Biochemist: A tryptophan in a loop stands out among the arginines of this site. The target is a DUF1801 domain-containing protein from Microcella daejeonensis, and its partner is a 63-residue minibinder.

Target: MSADEVEGFIAGLPAPQRETMAALCAVIRGSDARLTESIAWGAPSFSLDDHLFTTGIDRRSGRVRLVLHSGARSTLAMRGRIDDATGMLEWKSDDRAVLHLADAAGVEAAQPALTALLREWVAAVGKGPAPEAGVEQGGASGDPA

Starting binder: QELSDDEVEDEYQTEFMFILMRAEARGLSDAEIEAVLRRYAAGMSPSIQRYVRRFIRRHIYRR

The predicted pose of the binder on its target:
């Protein structure tokens, strides 16, 4: 079972990183019961159809990193869809963002906002690409095509 | 100022992860993925070029 693989990975971490990663993974699990977990790219990663929330550990600082994305087969413009309750996202492109957590206390302090962010991310991915222009009676702005 | 190997990894792992992930989804071969990663890093510092070689070894060739 992939959850055993993630637990084994976490158990092998040094204590500060172990506590932080365990806390982060628990928050991610609690955000949506449909998520499955595995080790991908050397760390815990959480998926629905494809990977959404991929963790990592910065080697120099020991900070835990979380990458929010929509996997390999879709380039969803997430930046325009997400109202970031954490205020911690660093957008790397329109379709992916990163945040960092220094320790387990930081995860616990951020937990309500992080849970809200992750739930919002899942919901936005579930909606897929934006609806066709002209579905609503409000008319679109004049963006170039 | 050249970053240490750990600093380079911290700054670039996520970007190389996405390049790899997307190339795999397109069905690129291991050799094609290696070429994409090396091309991305071309012109970057020697430490970044050392890191991309380690990344390729670890994640494409599993060594």
């Amino acid at each position: 079972m992939s959850a055993d693989e993630v637990e084994g990975f976490i158990a092998g971490l040094p204590a500060p990183q172990r506590e932080t990663m365990a806390a982060l993974c628990a928050v991610i699990r609690g955000s949506d019961a449909r998520l499955t977990e595995s080790i991908a790219w050397g760390a815990p990663s959480f998926s629905l159809d494809d990977h959404l929330f991929t963790t990592g550990i910065d080697r120099r600082s020991g900070r835990v990193r979380l990458v929010l994305h929509s996997g390999a087969r879709s380039t969803l413009a997430m930046r325009g869809r997400i109202d970031d309750a954490t205020g911690m996202l660093e957008w790397k492109s329109d379709d992916r963002a990163v945040l960092h957590l220094a320790d387990a206390a930081g995860v616990e302090a951020a937990q309500p906002a992080l849970t809200a962010l992750l739930r919002e991310w899942v919901a936005a991915v579930g909606k897929g690409p934006a609806p066709e222009a002209g579905v609503e009676q409000g008319g679109a702005s004049g963006d170039p095509a | 100022q050249e970053l240490s190997d750990d600093e380079v990894e911290d700054e670039y792992q996520t970007e190389f992860m996405f390049i790899l992930m997307r190339a795999e989804a397109r069905g690129l071969s291991d050799a094609e993925i290696e070429a994409v990663l090396r091309r991305y890093a071309a012109g970057m510092s020697p430490s970044i070029q050392r890191y991309v070689r380690r990344f390729i070894r670890r994640h494409i060739y599993r060594r």

How do they meet?

Structural biologist: Mostly through the binder's first helix, with helix 3 also reaching that tryptophan, target W41. Every structure and outcome here is a computed prediction, untested by experiment. Each trial edits the best binder so far, the reference, and is compared with it.

Biochemist: Binder A25, on helix 1, grazes target A72 and R73. How does A25→E change predicted affinity?

Structural biologist: It falls. The variant cannot be placed with confidence, so contacts offer no explanation.

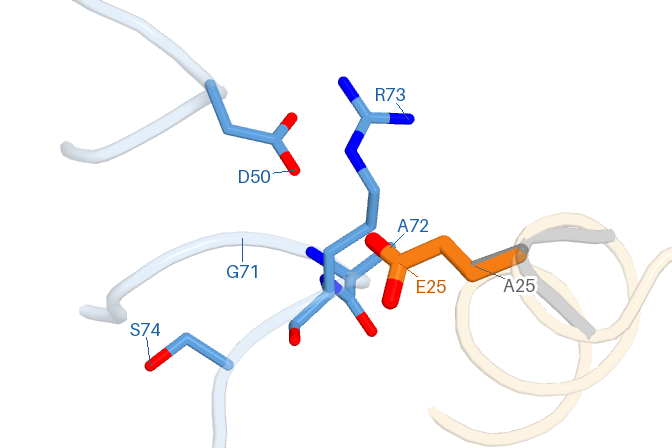
A25→E overlaid on the reference pose near target A72 and R73, with the old side chain gray, the new one orange and target residues blue. Dashes in these pictures mark polar contacts in a single prediction; the text counts only contacts that most of the models share.

Biochemist: Binder Q13 hydrogen-bonds to target R65. True or false: Q13→F is predicted to bind less tightly.

Structural biologist: False; predicted binding tightens, and this becomes the reference. F13 lies against target W41 and R65, probably because a flat ring suits both the indole and the arginine side chain.

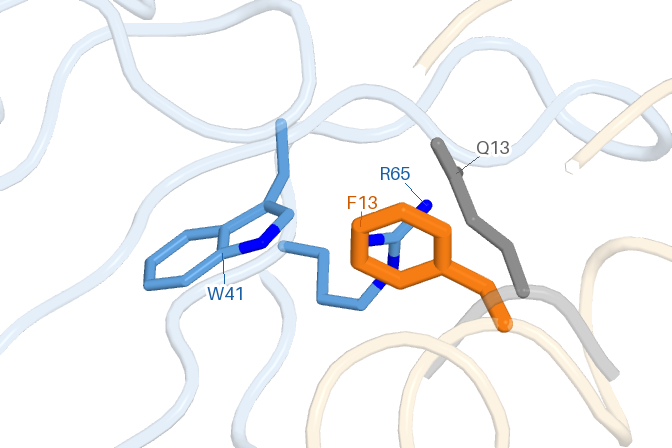
Q13→F with target W41 and R65.

Biochemist: Binder R22 touches target A72 and forms a salt bridge with D95, close to the like-charged R96. What does R22→S do to complex formation?

Structural biologist: It is predicted to be strongly disfavoured. No reliable pose emerges, so blaming the lost reach and charge is only an inference.

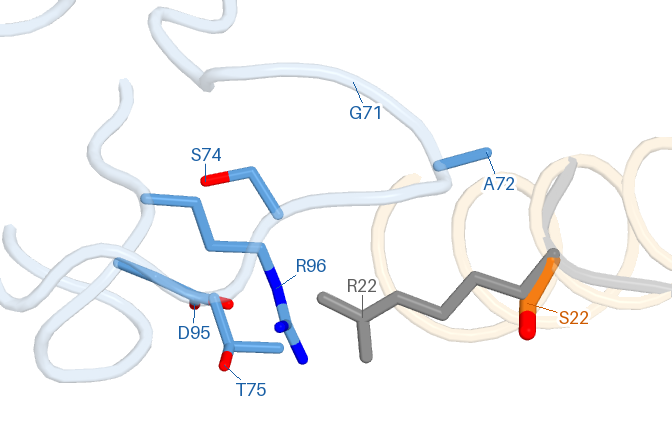
R22→S overlaid on the reference pose near target A72, D95 and R96.

Biochemist: Binder D10 sits against target D58 and hydrogen-bonds to the backbone of R59 and R60, while binder A25 touches target R73. How does predicted affinity respond to D10→N with A25→K?

Structural biologist: It drops. The pose shifts: K25 pairs with target D50, but N10 loses the backbone bonds and binder D6 loses its salt bridge to target R59. Neither edit can be blamed alone.

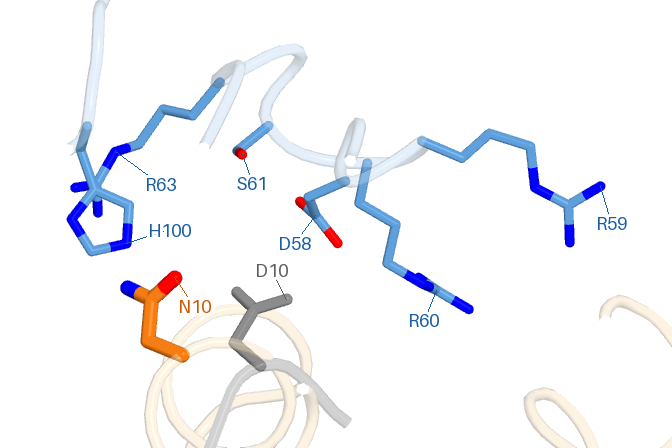
D10→N with target D58, R59, R60 and R63.

Biochemist: Binder F13 rests against target W41 and R65. True or false: F13→M weakens predicted binding.

Structural biologist: True. Methionine only brushes those residues, suggesting that a flexible hydrophobic chain cannot replace the ring.

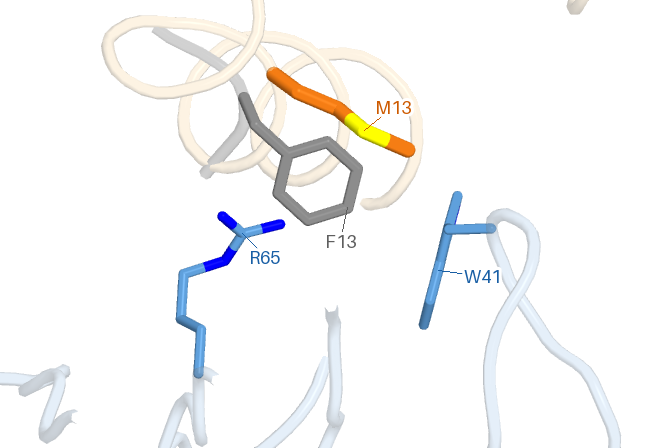
F13→M with target W41 and R65.

Biochemist: Binder E9 makes a salt bridge with target R59. What is the prediction for the complex with E9→W?

Structural biologist: Its formation is predicted to be disfavoured. W9 touches target R59 and hydrogen-bonds to the I57 backbone, but binder positions 9 and 6 both lose their salt bridges to R59, probably the greater cost.

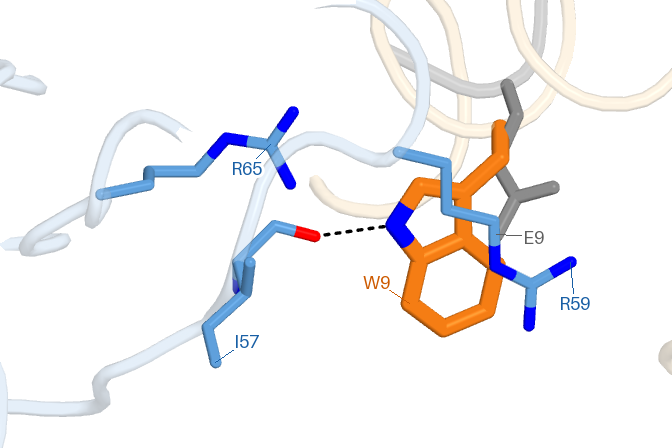
E9→W with target I57, R59 and R65.

Biochemist: Binder F18 leans on target H69 and R96. Describe the change in predicted affinity from F18→Y.

Structural biologist: It falls. Y18 hydrogen-bonds to target D95 and keeps R96 but leaves H69. Those contacts don't clearly explain the decline.

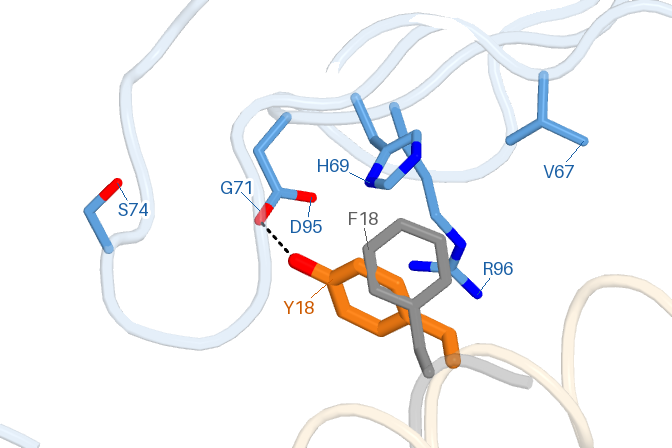
F18→Y with target H69, D95 and R96.

Biochemist: Back to binder F13, against target W41 and R65. Is it true that F13→S is expected to bind less tightly?

Structural biologist: It is. Serine hydrogen-bonds to target R65, as the original glutamine does, but misses W41. A polar bond seems a poor trade for the ring.

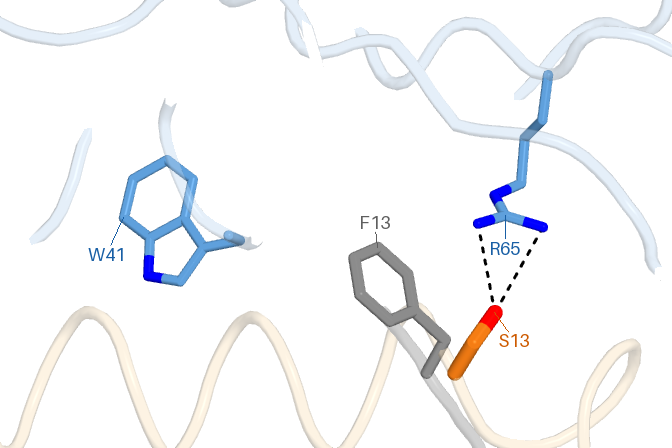
F13→S with target W41 and R65.

Biochemist: F18→A removes the binder ring touching target H69 and R96. Predict its effect on complex formation.

Structural biologist: It is predicted to be essentially unaffected, and the reference keeps F18. Alanine still touches target R96, while binder E11, M17 and M21 gain contacts with target K92, H69 and H51, respectively, which may compensate.

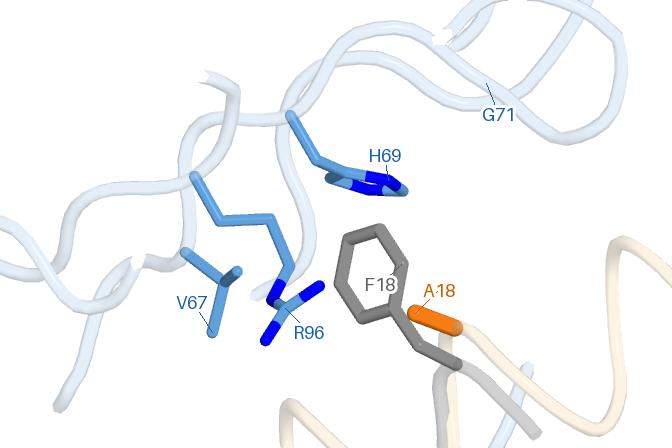
F18→A with target H69 and R96.

Biochemist: Binder L20 only skims target W41. What happens to predicted affinity with L20→H?

Structural biologist: It rises, and H20 joins F13 in the reference. Histidine rests against target W41 and hydrogen-bonds to it, so a polar ring seems to fit. Binder M17 also gains target V67 and H69, and binder F55 in helix 3 reaches W41.

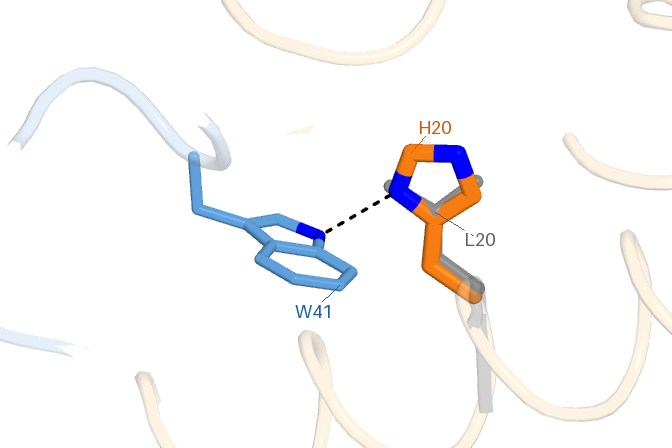
L20→H with target W41.

Biochemist: Binder M17 now nestles among target W41, T54, V67 and H69. True or false: M17→W loosens predicted binding.

Structural biologist: True. W17 keeps only target W41, and binder H20 loses its hydrogen bond. The rigid indole is probably too bulky for a space that methionine can bend into.

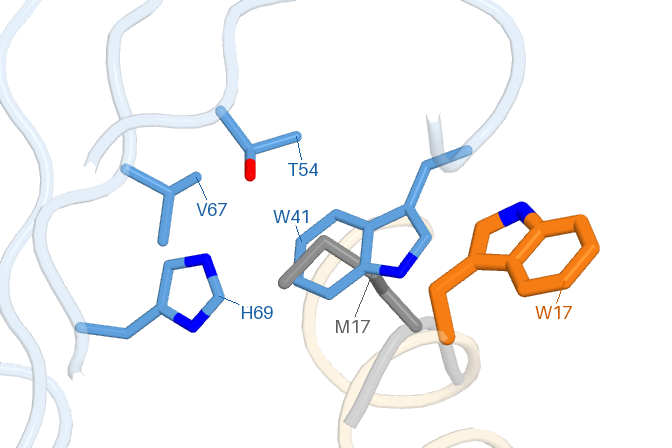
M17→W with target W41, T54, V67 and H69.

Biochemist: Binder E15 forms a salt bridge with target R96. How should E15→Q affect complex formation?

Structural biologist: Little change is predicted, and E15 stays. Glutamine hardly reaches target R96, so that bridge appears dispensable.

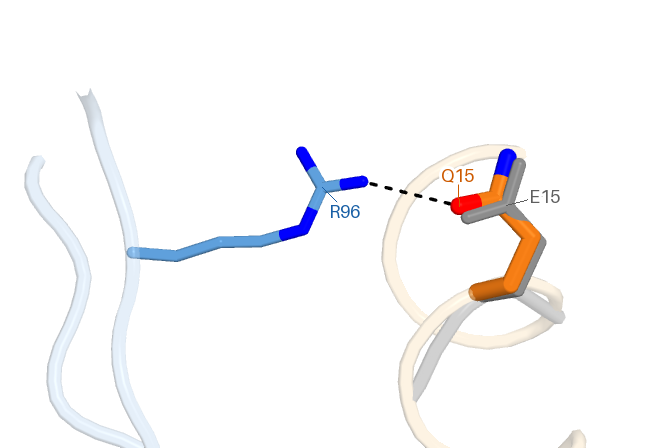
E15→Q with target R96.

Biochemist: Binder D10 holds the backbone of target R59 and R60, despite the neighbouring acid D58. Where does D10→W take predicted affinity?

Structural biologist: Down. W10 spreads over target residues including I57, R63 and H100, and makes a backbone hydrogen bond with R65. However, the bonds to the loop backbone disappear, as does binder D6's salt bridge to target R59. That polar grip seems worth more than added surface.

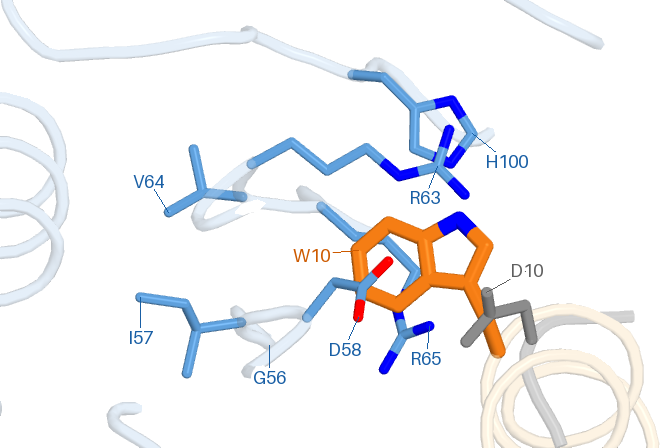
D10→W with target I57, D58, R63, R65 and H100.

Biochemist: Binder F18 still touches target H69 and R96. True or false: with binder H20 present, F18→Y is predicted to bind less tightly.

Structural biologist: False; modelled binding is roughly equal, and F18 remains. Y18 again hydrogen-bonds to target D95 without a net gain. The same edit can thus fare differently in another background, though these contacts don't show why.

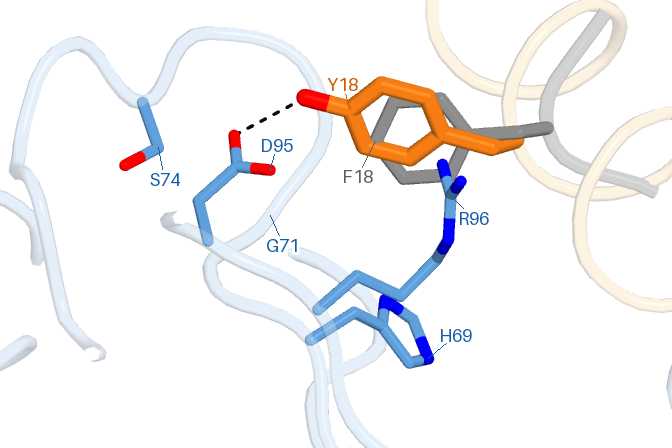
F18→Y with target H69, D95 and R96.

Biochemist: In this reference, binder R22 simply rests on target A72. Predict the effect of R22→E on complex formation.

Structural biologist: It is predicted to be disfavoured. E22 scarcely meets target A72, and binder E15 loses its bridge to target R96. As with serine, lost length and positive charge may matter, and an acid may sit poorly near target D95.

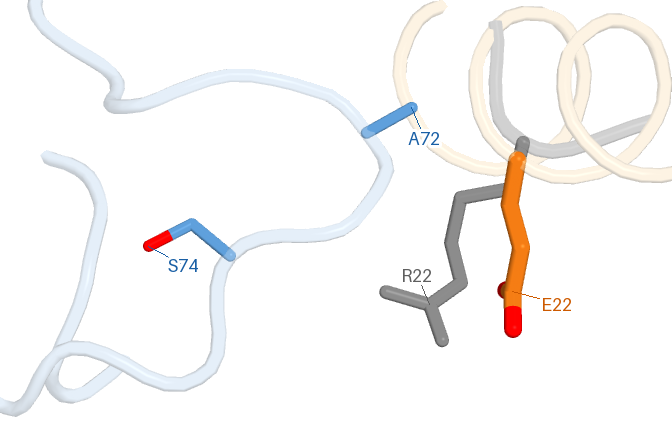
R22→E with target A72 and S74.

Biochemist: F18→W enlarges the binder ring beside target H69 and R96. How does predicted affinity move?

Structural biologist: It holds about steady, so the reference stands. W18 touches target R96 but not H69, and binder M21 gains target H51. With alanine also tolerated, size seems to count for little here.

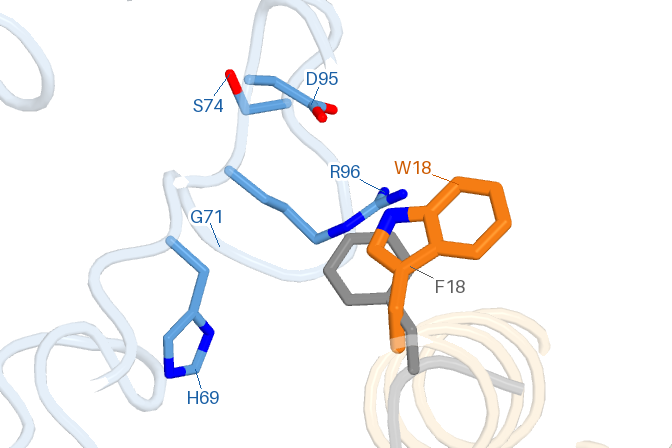
F18→W with target H69 and R96.

Biochemist: Binder E9 pairs with target R59. True or false: E9→R is expected to weaken binding.

Structural biologist: True. R9 still touches target R59, but like charges replace the salt bridge. Together with the tryptophan result, this suggests that position 9 needs its acid.

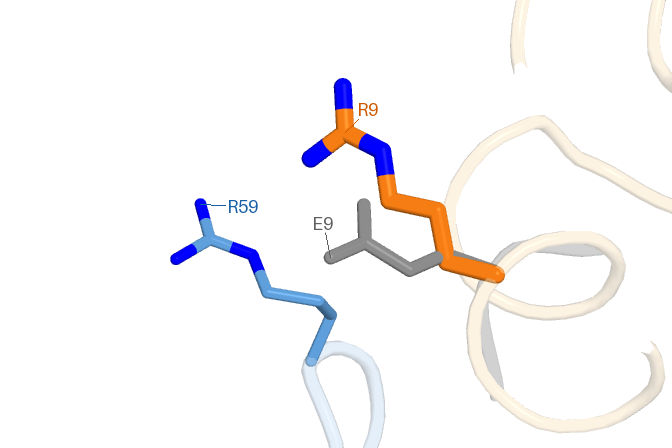
E9→R with target R59.

Biochemist: Binder D6 bridges to target R59 and touches R60, while the binder's own H59, in helix 3, meets target W41. What do D6→R and H59→T together do to complex formation?

Structural biologist: They are predicted to leave it about the same, and neither is kept. T59 still meets target W41, while R6 merely grazes target D58. Binder E7 loses its bridge to target R60, but binder E9 and D10 find target R65 and R63, respectively, perhaps offsetting the losses.

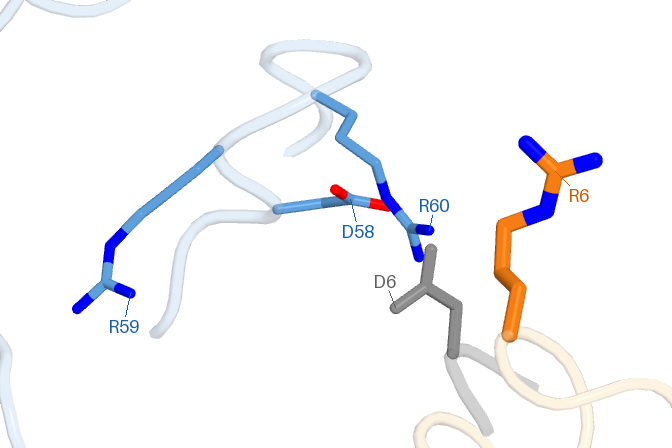
D6→R with target D58, R59 and R60.

Biochemist: Binder T14 touches target V67, and binder F18 lies against target H69 and R96. Describe the change in predicted affinity from T14→D with F18→S.

Structural biologist: It rises sharply, and both edits enter the reference. D14 forms salt bridges with target K92 and R96 while touching V67 and V98, and S18 hydrogen-bonds to target H69 and R96. Binder E11 gains a bridge to target K92, as binder E15 loses its own to R96. An acid and a small polar neighbour plausibly suit this basic stretch of sheet, but neither edit appears alone, so the credit cannot be divided.

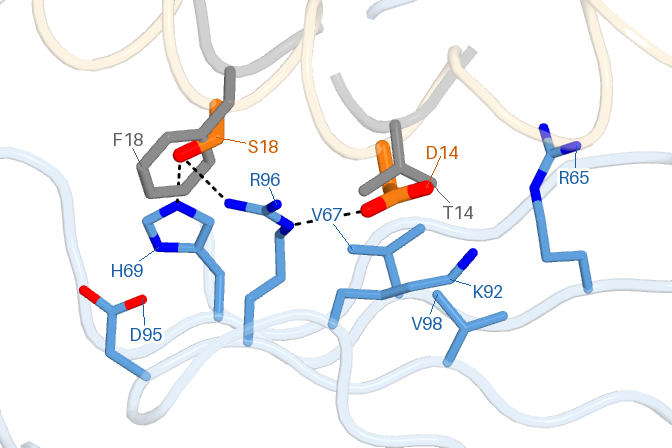
T14→D and F18→S with target V67, H69, K92, R96 and V98.

Biochemist: Which design comes out best overall?

Structural biologist: The one carrying Q13→F, T14→D, F18→S and L20→H, which is predicted to bind far better than the start, with a confidently modelled interface.

Final binder: QELSDDEVEDEYFDEFMSIHMRAEARGLSDAEIEAVLRRYAAGMSPSIQRYVRRFIRRHIYRR

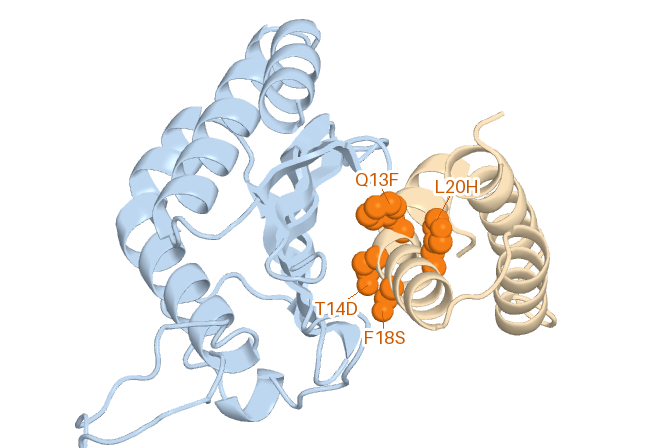
The whole final complex, with the target pale blue, the binder pale orange and side chains that differ from the start as orange spheres.

Biochemist: So what does this target want from a binder?

Structural biologist: The predictions favour a helix whose chemistry changes along its length. Near its beginning, binder acids D6, E7 and E9 pair with target R59 and R60, while binder D10 holds that loop's backbone. Around target W41, they favour an aromatic ring at binder position 13, a flexible methionine at 17 and a hydrogen-bonding histidine at 20, supported by M21 and helix 3. Facing target H69, K92 and R96, they favour aspartate at 14 together with serine at 18. Further along, they favour the long, positive binder R22, which in the final model reaches target D95 and the loop from S70 to S74.

They argue against replacing the acid at binder position 9, putting tryptophan at 10 or 17, removing the ring at 13, shortening or reversing the charge at 22, and placing glutamate at 25. Larger rings at 18 bring no predicted gain, and new contacts can fail to pay when they displace well-matched ones.